# Substitutions in an antibody Fv modelled against a Streptomyces HIT family protein

The starting design was an antibody Fv whose heavy-chain loops and CDR-L1 lay against a HIT family protein from Streptomyces. All structures and outcomes were computed, and no affinity was measured.

Target sequence: MVRSWPDSLAIAPLTAVTAGHTLVIPRIHVADVGVDPAVSAATMRRAAELASEIGSCNIITSRGELATQSVFHLHLHVLPRRPQDGLALPWSSGSGEWMLREKVAGASDIAMPAAFQVLPMG

Starting design: VH: QVQLQQSGAELVKPGASVKLSCTPSGFILRYSVMQWVKQRPEQGLEWIGRIEAYVGYAKYDPKFQGKATITADTSSNTAYLQLSSLTSEDTAVYYCASLGLDPETPGSLYYWGQGTTVTVSS VL: DIEMTQSPSSLGVSVGEKVTMSCKSSQNVVSPDFGQNALAWYQQKPGQSPKLLIYWASNRASGVPDRFTGTGSGTDFTLTISSVKAEDLAVYYCQQSRSGSLTFGAGTKLELK

Backbone model:
């Protein structure tokens, strides 16, 4: 346990997405961020307290299986960011470029995947 | 205190359908996820699926796709399991179970209903 | 998808003995969503519903005696009962929930002499 509050906990995952990755979770059970906005607001308040002690970071939560949630208790990922940390986001990453690359490769079956590496965003 | 109260035993004929209920007390279904588990006589546990009660999204083990229908009525705080086209293979005890209610260990699941026995015979 | 293999299928022991049983998964069960081993152990006594003993591979559920210990990570997991009591007669199941779909092992039946 990284930190404890009356209404929430902060814990570290076994496999961090980025260095310092923390999960902030409410003590009251709700499945996700949409179920009870008051619980979500209290949980976000604690995530914001952690963020105020960190430089650049992302705070991410997912609602439902279609958004890749598989643990159905609200948790907020607090992800500290560093140059070239390798974490891709949908609007700022090469995700669209990766999909575009697949389409171009399919058109030609270019046999140089090892010689053409996409570098981490940095 | 959380309790999951299940409906009574069912004796049904092959080809019929049956609808089982699970009503929690001490927790609000729309905030959580309800699981369903099958146990044939003197055999192990099989996951049937779950319902995300707040949006009505159900997910099934492939073996139960088309056999089972999981629903929730949040106004009555009740989850349902419907089994269709019953055969002798459906003779089993059916449990409902709830995810993650321990405030000290969010995301844990340890509430189980008492089970409903379904017997399919001619 | 993920297969769970428990061994042994049954185990005969005397009161006071140390018992160890194995659970192996066909894939790593660390949850990408939560970053913990998504592995639970359940006890089911004759005529009763399953009871959660261990979650996240090594955490005892509330009210579970200290003699029950879960260990392991990734694909190999162990439940240990340090000193078996008569009331421990049960079938023990492991269960993975890595991606939200659950799979139970076939169980280990503990028989007392």
């Amino acid at each position: 346990m990284v930190r404890s509050w009356p209404d929430s906990l902060a814990i570290a995952p076994l496999t961090a997405v980025t260095a310092g990755h923390t999960l902030v979770i409410p003590r009251i059970h709700v499945a996700d961020v949409g179920v009870d906005p008051a619980v979500s607001a209290a949980t976000m308040r604690r995530a914001a307290e952690l963020a105020s002690e960190i430089g650049s970071c992302n705070i991410i939560t997912s609602r439902g299986e279609l958004a890749t949630q598989s643990v159905f208790h609200l948790h907020l990922h607090v992800l500290p960011r560093r140059p070239q940390d390798g974490l891709a986001l949908p609007w700022s990453s090469g995700s669209g470029e990766w999909m575009l690359r697949e389409k171009v490769a399919g058109a030609s079956d270019i046999a140089m995947p090892a010689a053409f590496q996409v570098l981490p965003m940095g | 205190q959380v309790q999951l109260q299940q409906s009574g035993a069912e004796l049904v004929k092959p080809g019929a359908s049956v609808k089982l209920s699970c009503t929690p007390s001490g927790f609000i279904l729309r905030y959580s996820v309800m699981q369903w588990v099958k146990q044939r006589p003197e055999q192990g546990l099989e996951w049937i699926g779950r319902i995300e009660a707040y949006v009505g999204y159900a997910k099934y083990d492939p073996k139960f796709q088309g056999k089972a229908t999981i629903t929730a009525d949040t106004s009555s705080n009740t989850a349902y399991l419907q089994l269709s086209s019953l055969t002798s293979e459906d003779t089993a005890v059916y449990y409902c179970a709830s995810l993650g209610l321990d405030p000290e260990t969010p995301g844990s699941l340890y509430y189980w209903g008492q089970g409903t026995t379904v017997t399919v015979s001619s | 998808d993920i297969e769970m293999t428990q061994s042994p299928s049954s185990l005969g022991v005397s009161v006071g003995e140390k018992v160890t049983m194995s659970c192996k998964s066909s894939q790593n069960v660390v949850s990408p969503d939560f970053g913990q081993n998504a592995l639970a152990w359940y006890q089911q006594k004759p005529g009763q519903s399953p009871k959660l003993l261990i979650y996240w591979a090594s955490n005892r559920a509330s009210g579970v005696p200290d003699r029950f210990t879960g260990t392991g990570s990734g694909t190999d997991f162990t439940l240990t009962i340090s000193s078996v009591k008569a009331e421990d007669l049960a079938v023990y199941y492991c269960q993975q929930s890595r991606s939200g779909s659950l799979t139970f092992g076939a169980g280990t039946k503990l028989e007392l002499k």

Binder residues carry the prefix H: (heavy) or L: (light), target residues have none, and numbering is sequential along each chain.

On the heavy side, H:R50 and H:K59 formed salt bridges with E65, several residues gathered around F72, and H:S32 and H:L101 met H29. On the light side, L:D33 hydrogen-bonded to the S70–V71 backbone and to H75 and H77, while L:F34 rested among I11, L23, I25, V71 and H75. Each trial modified the best design so far, the incumbent.

## Trial 1: H:R30W/H:R50S/H:K59N

The H:R30W/H:R50S/H:K59N variant was compared with the starting design, and its predicted binding was judged far worse. No reliable pose emerged. H:R30 had only grazed V35, but the other substitutions removed both positive partners of E65, near the like-charged H:E52. That loss was a plausible cause, though not an isolated one.

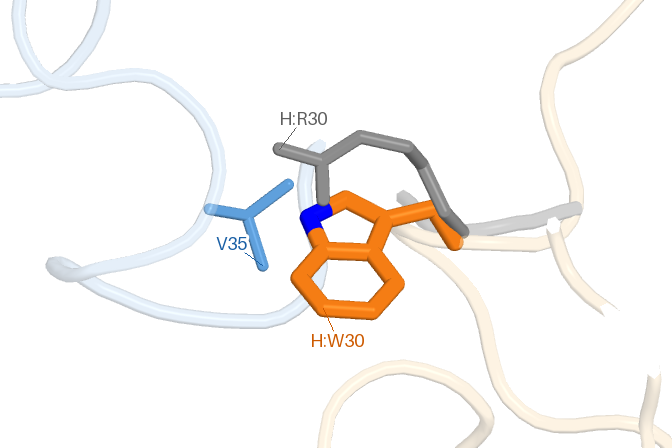
H:R30W beside V35, with the variant laid onto the earlier pose, the old side chain gray, the new one orange and target residues blue. Here and below, any dashes link polar atoms that lie close in one sampled model; the description keeps to bonds found in a majority of the models.

## Trial 2: H:G107L/L:D33T

Introducing H:G107L/L:D33T brought a steep decline in predicted binding. The complex could not be modelled with confidence. Threonine lacks the carboxylate with which L:D33 could accept several hydrogen bonds, and leucine added bulk where H:G107 had just brushed V71. Either could have been responsible.

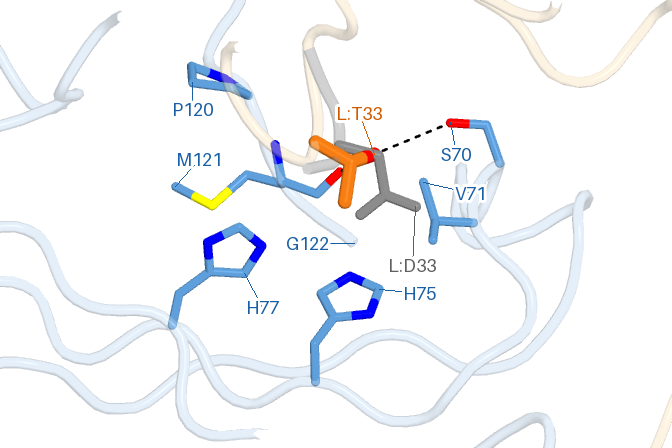
L:D33T with S70, V71, H75 and H77.

## Trial 3: H:G100S

Modelling suggested that, with H:G100S, the binder roughly retained its affinity. This CDR-H3 glycine had made marginal contact with H29, and serine found no stable partner. L:Q36 lost its hydrogen bond to the A12 backbone at little apparent cost. The incumbent was kept.

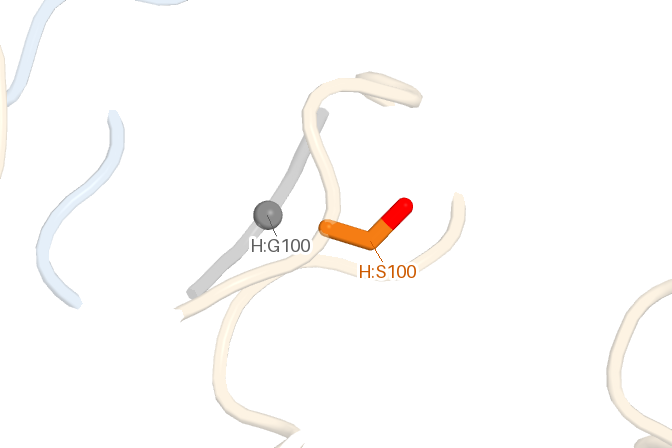
H:G100S, with no target residue near enough to be drawn.

## Trial 4: H:Y31M/H:V33G

H:Y31M/H:V33G amounted to a downgrade in predicted binding. In CDR-H1, methionine preserved the backbone hydrogen bond to A31 and the contact with V35, and also reached D36. Glycine gave up valine's packing against F72. Uncovering that ring seemed the likelier cost, which a new bond from the L:R98 backbone to S70 did not offset.

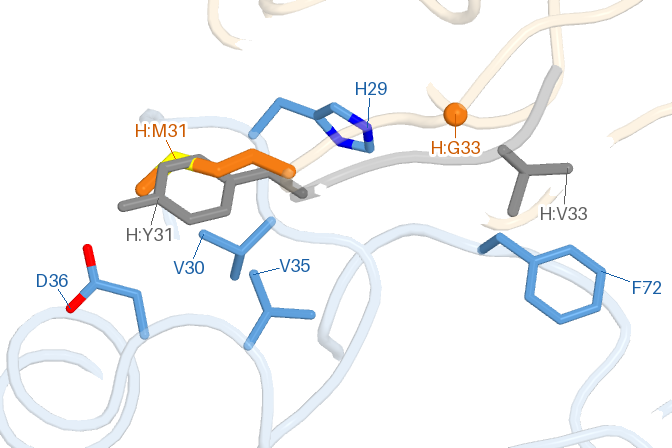
H:Y31M/H:V33G with H29, V30, V35, D36 and F72.

## Trial 5: H:P106L/L:S31M/L:D33S

The H:P106L/L:S31M/L:D33S variant was expected to bind far less tightly than the incumbent. Its placement was uncertain. H:P106 had rested on H73, and L:S31 had skimmed S70 and V71. Both were enlarged while the L:D33 carboxylate was removed, so crowding and lost hydrogen bonds could not be distinguished.

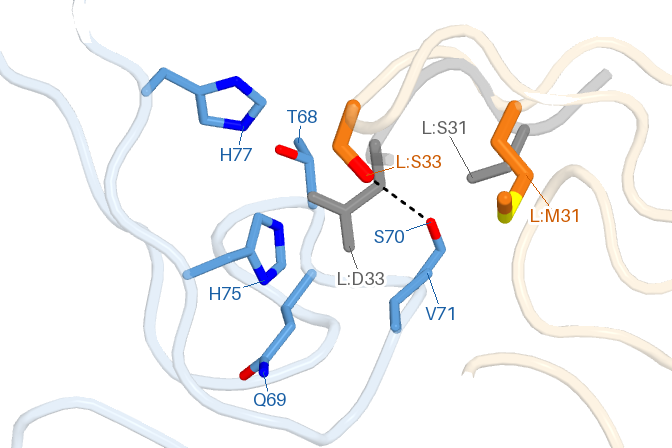
L:D33S and L:S31M with Q69, S70, V71, H75 and H77.

## Trial 6: H:P103D/L:S31E

Set against the incumbent, H:P103D/L:S31E was predicted to bind far worse. Where proline had packed against R27, aspartate made a salt bridge and a backbone hydrogen bond, and also touched L9. Glutamate lay against V71, and the L:D33 backbone lost its bonds to H75 and H77. Burying a charge beside valine, or loosening CDR-H3 by removing a proline, may have outweighed the new ion pair.

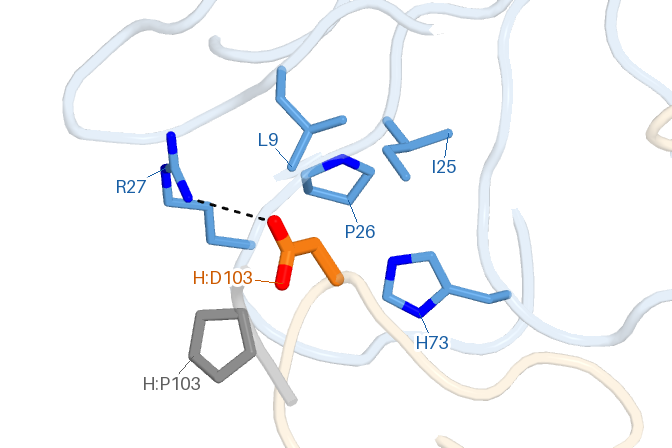
H:P103D with L9, I25, P26, R27 and H73, the old binder laid onto the new pose.

## Trial 7: H:P106N/H:G107N

Introducing H:P106N/H:G107N gave an improvement in predicted binding, and the variant became the incumbent. H:N106 kept the contact with H73, while H:N107 settled against V71, which glycine had scarcely reached. The pair may have filled this space better, with an amide suited to the polar histidine, but their contributions were not separated.

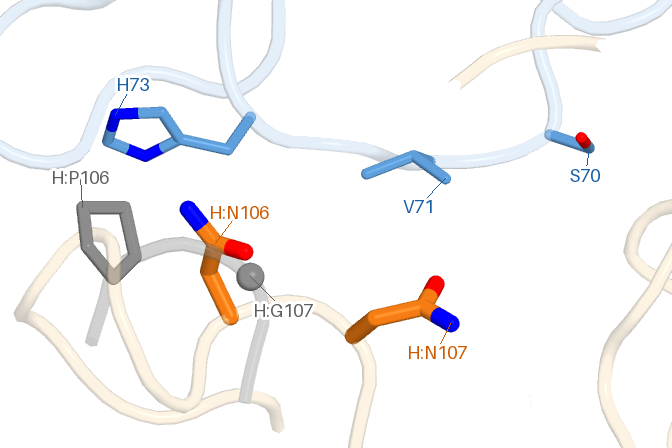
H:P106N/H:G107N with S70, V71 and H73, the old binder laid onto the new pose.

## Trial 8: H:R50F/L:S31L/L:N37L

With H:R50F/L:S31L/L:N37L, modelling suggested that the binder lost much of its affinity. No dependable pose was found. Phenylalanine might suit F72, but could not replace arginine's salt bridge with E65. The leucines also removed polar groups lying near S70, V71 and L14, leaving the cause unresolved.

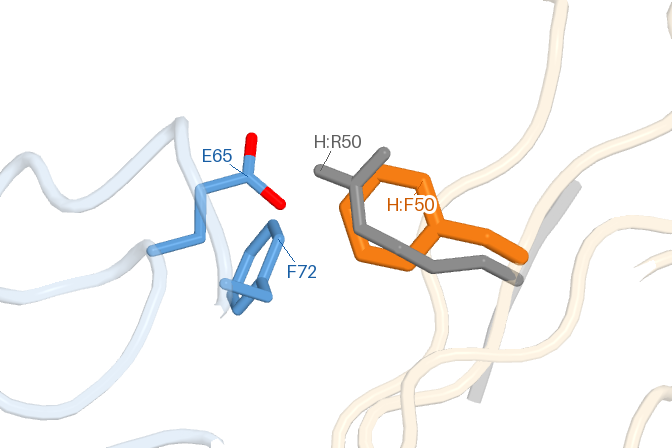
H:R50F with E65 and F72, the variant laid onto the earlier pose.

## Trial 9: H:S32Y/L:V30T

H:S32Y/L:V30T represented a severe downgrade in predicted binding. The model again failed to settle on a pose. L:V30 had been peripheral, near T15, and threonine is similar in size. Suspicion therefore fell on tyrosine, perhaps too large for the space where H:S32 had hydrogen-bonded to H29.

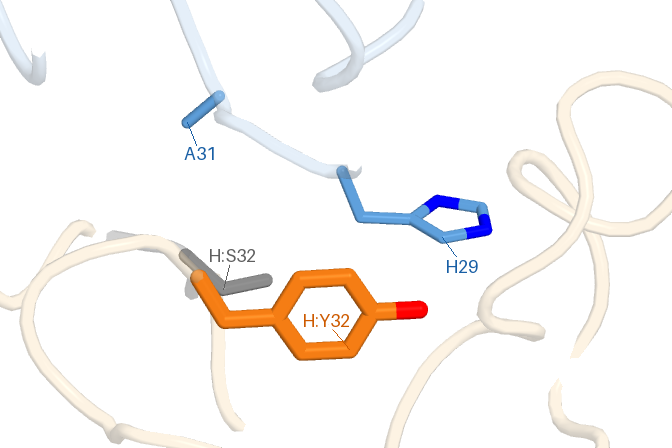
H:S32Y with H29 and A31.

## Trial 10: H:Y54W/L:G35Y/L:S99G

The H:Y54W/L:G35Y/L:S99G variant was expected to bind less tightly than the incumbent. Tryptophan stayed against R63, adding contact with V35 and a hydrogen bond to D32. L:Y35 kept the backbone bond to L14 and reached P13, V17, H21 and H77, while L:G99, like serine, hardly met S70. However, H:E52 lost its bond to the E65 backbone and H:Y57 left L66, suggesting that the added bulk had shifted the binder.

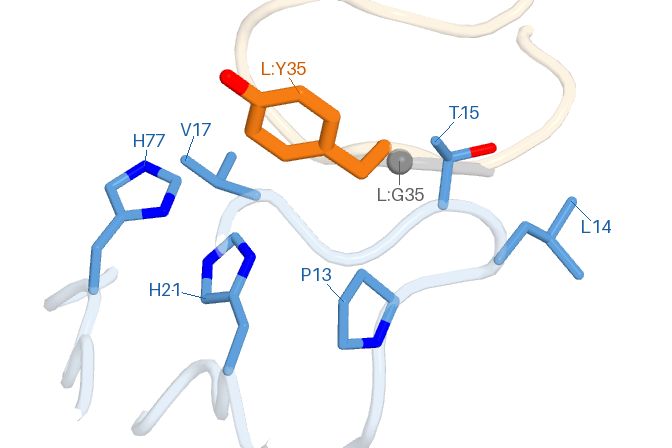
L:G35Y with P13, L14, T15, V17, H21 and H77.

## Trial 11: H:N106P/L:G35Q

The H:N106P/L:G35Q variant was assessed next, and its predicted binding was judged far worse. The restored proline touched V71 and H73, while glutamine retained the L14 backbone bond and reached P13 and V17. The same H:E52 and H:Y57 contacts disappeared as in trial 10. A side chain replacing L:G35 may have displaced the binder in both cases, although the reversion could also have contributed here.

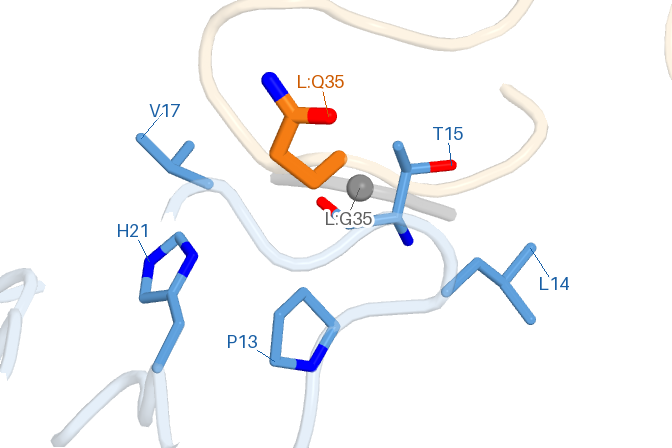
L:G35Q with P13, L14, T15, V17 and H21.

## Trial 12: L:D33S

Introducing L:D33S alone produced a decline in predicted binding. Serine hydrogen-bonded to S70 and touched V71 and H75, but the bonds to the S70–V71 backbone, H75 and H77 were lost. A short, neutral hydroxyl apparently could not replace the carboxylate, consistent with trials 2 and 5.

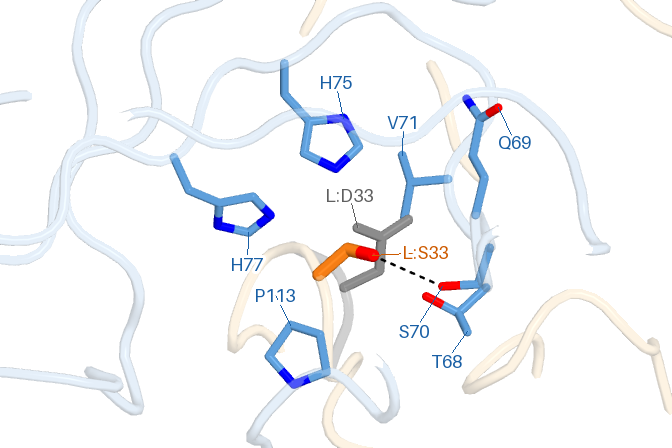
L:D33S with Q69, S70, V71, H75 and H77.

## Trial 13: H:L99I

Modelling suggested that H:L99I cost the binder affinity. Leucine had packed against F72, whereas isoleucine met H29 instead, and H:N107 lost contact with V71. Since the two are isomers, shape was the likely explanation: branching nearer the backbone seemed to fit this part of CDR-H3 less well.

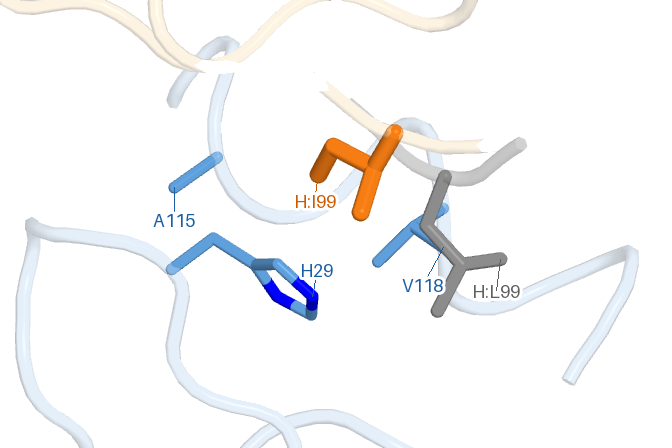
H:L99I with H29, A115 and V118, the old binder laid onto the new pose.

## Trial 14: H:Y54S

H:Y54S proved an upgrade in predicted binding and was carried forward. In CDR-H2, tyrosine's packing against R63 gave way to a hydrogen bond from serine. H:R30 gained a bond to the V35 backbone and H:Y31 one to D36, although L:Q36 lost its bond to A12. Removing the ring may have let CDR-H1 sit closer.

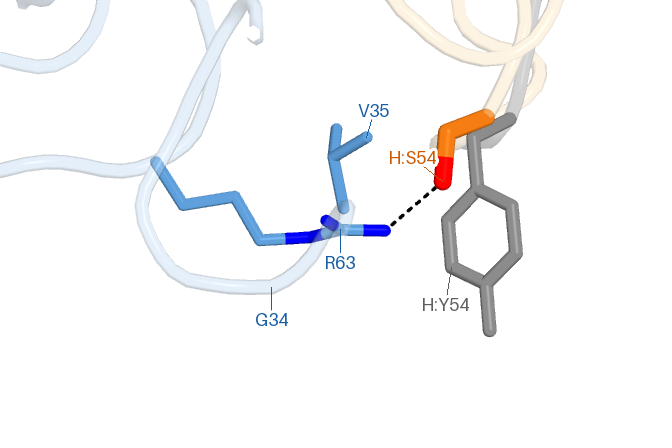
H:Y54S with G34, V35 and R63.

## Trial 15: H:V55T/H:N106T/L:S31N

The H:V55T/H:N106T/L:S31N variant was expected to bind more tightly than the incumbent, and replaced it. H:T55 made less contact with R63 than valine had. H:T106 gave up a hydrogen bond that asparagine had by then formed with H73, but packed against both H73 and H29. L:N31 turned a glancing contact into a hydrogen bond with S70, and H:P103 left L9 and met H73. The gain could not be assigned to any one substitution.

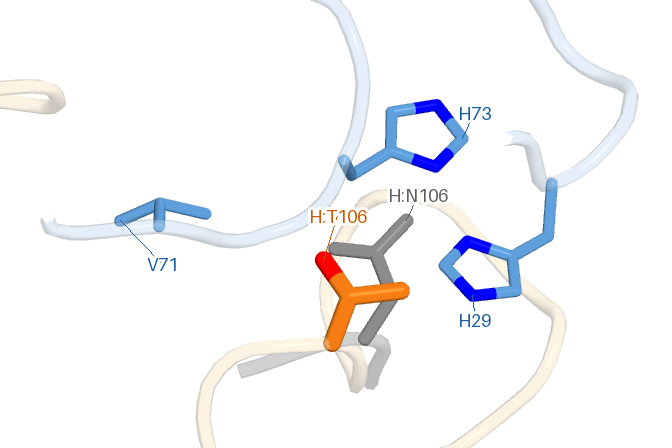
H:N106T with H29, V71 and H73.

## The resulting design

The best design was that of trial 15, which differed from the start by H:Y54S/H:V55T/H:P106T/H:G107N/L:S31N. It was predicted to bind far better than the starting design, with a confidently modelled interface.

Final design: VH: QVQLQQSGAELVKPGASVKLSCTPSGFILRYSVMQWVKQRPEQGLEWIGRIEASTGYAKYDPKFQGKATITADTSSNTAYLQLSSLTSEDTAVYYCASLGLDPETTNSLYYWGQGTTVTVSS VL: DIEMTQSPSSLGVSVGEKVTMSCKSSQNVVNPDFGQNALAWYQQKPGQSPKLLIYWASNRASGVPDRFTGTGSGTDFTLTISSVKAEDLAVYYCQQSRSGSLTFGAGTKLELK

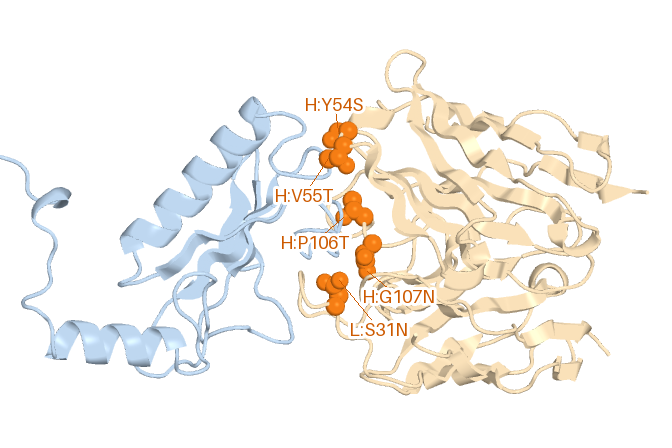
The final complex, with the target pale blue, the binder pale orange and side chains differing from the start as orange spheres.

## What the target wants from a binder

The clearest predictions, from single substitutions, favored aspartate at L:33 for the polar site around S70 and H75, leucine at H:99 against F72, and a small hydroxyl side chain at H:54 beside R63. L:F34 occupied the hydrophobic patch around I11, L23 and I25 in both the starting and final designs, but was never varied.

Combined substitutions gave weaker evidence. They favored retaining the positive H:R50 and H:K59 opposite E65, H:V33 on F72, H:S32 beside H29 and H:P103 near R27. Compact, neutral polar residues at H:106, H:107 and L:31 accompanied the predicted gains around H73, V71 and S70.

The predictions argued against stripping charge from the partners of E65 or from L:33, adding bulk at H:32 or L:35, and placing acidic or large nonpolar side chains at L:31. Extra contacts were no guarantee of improvement, and the models generally favored modest side chains that left the existing anchors in place.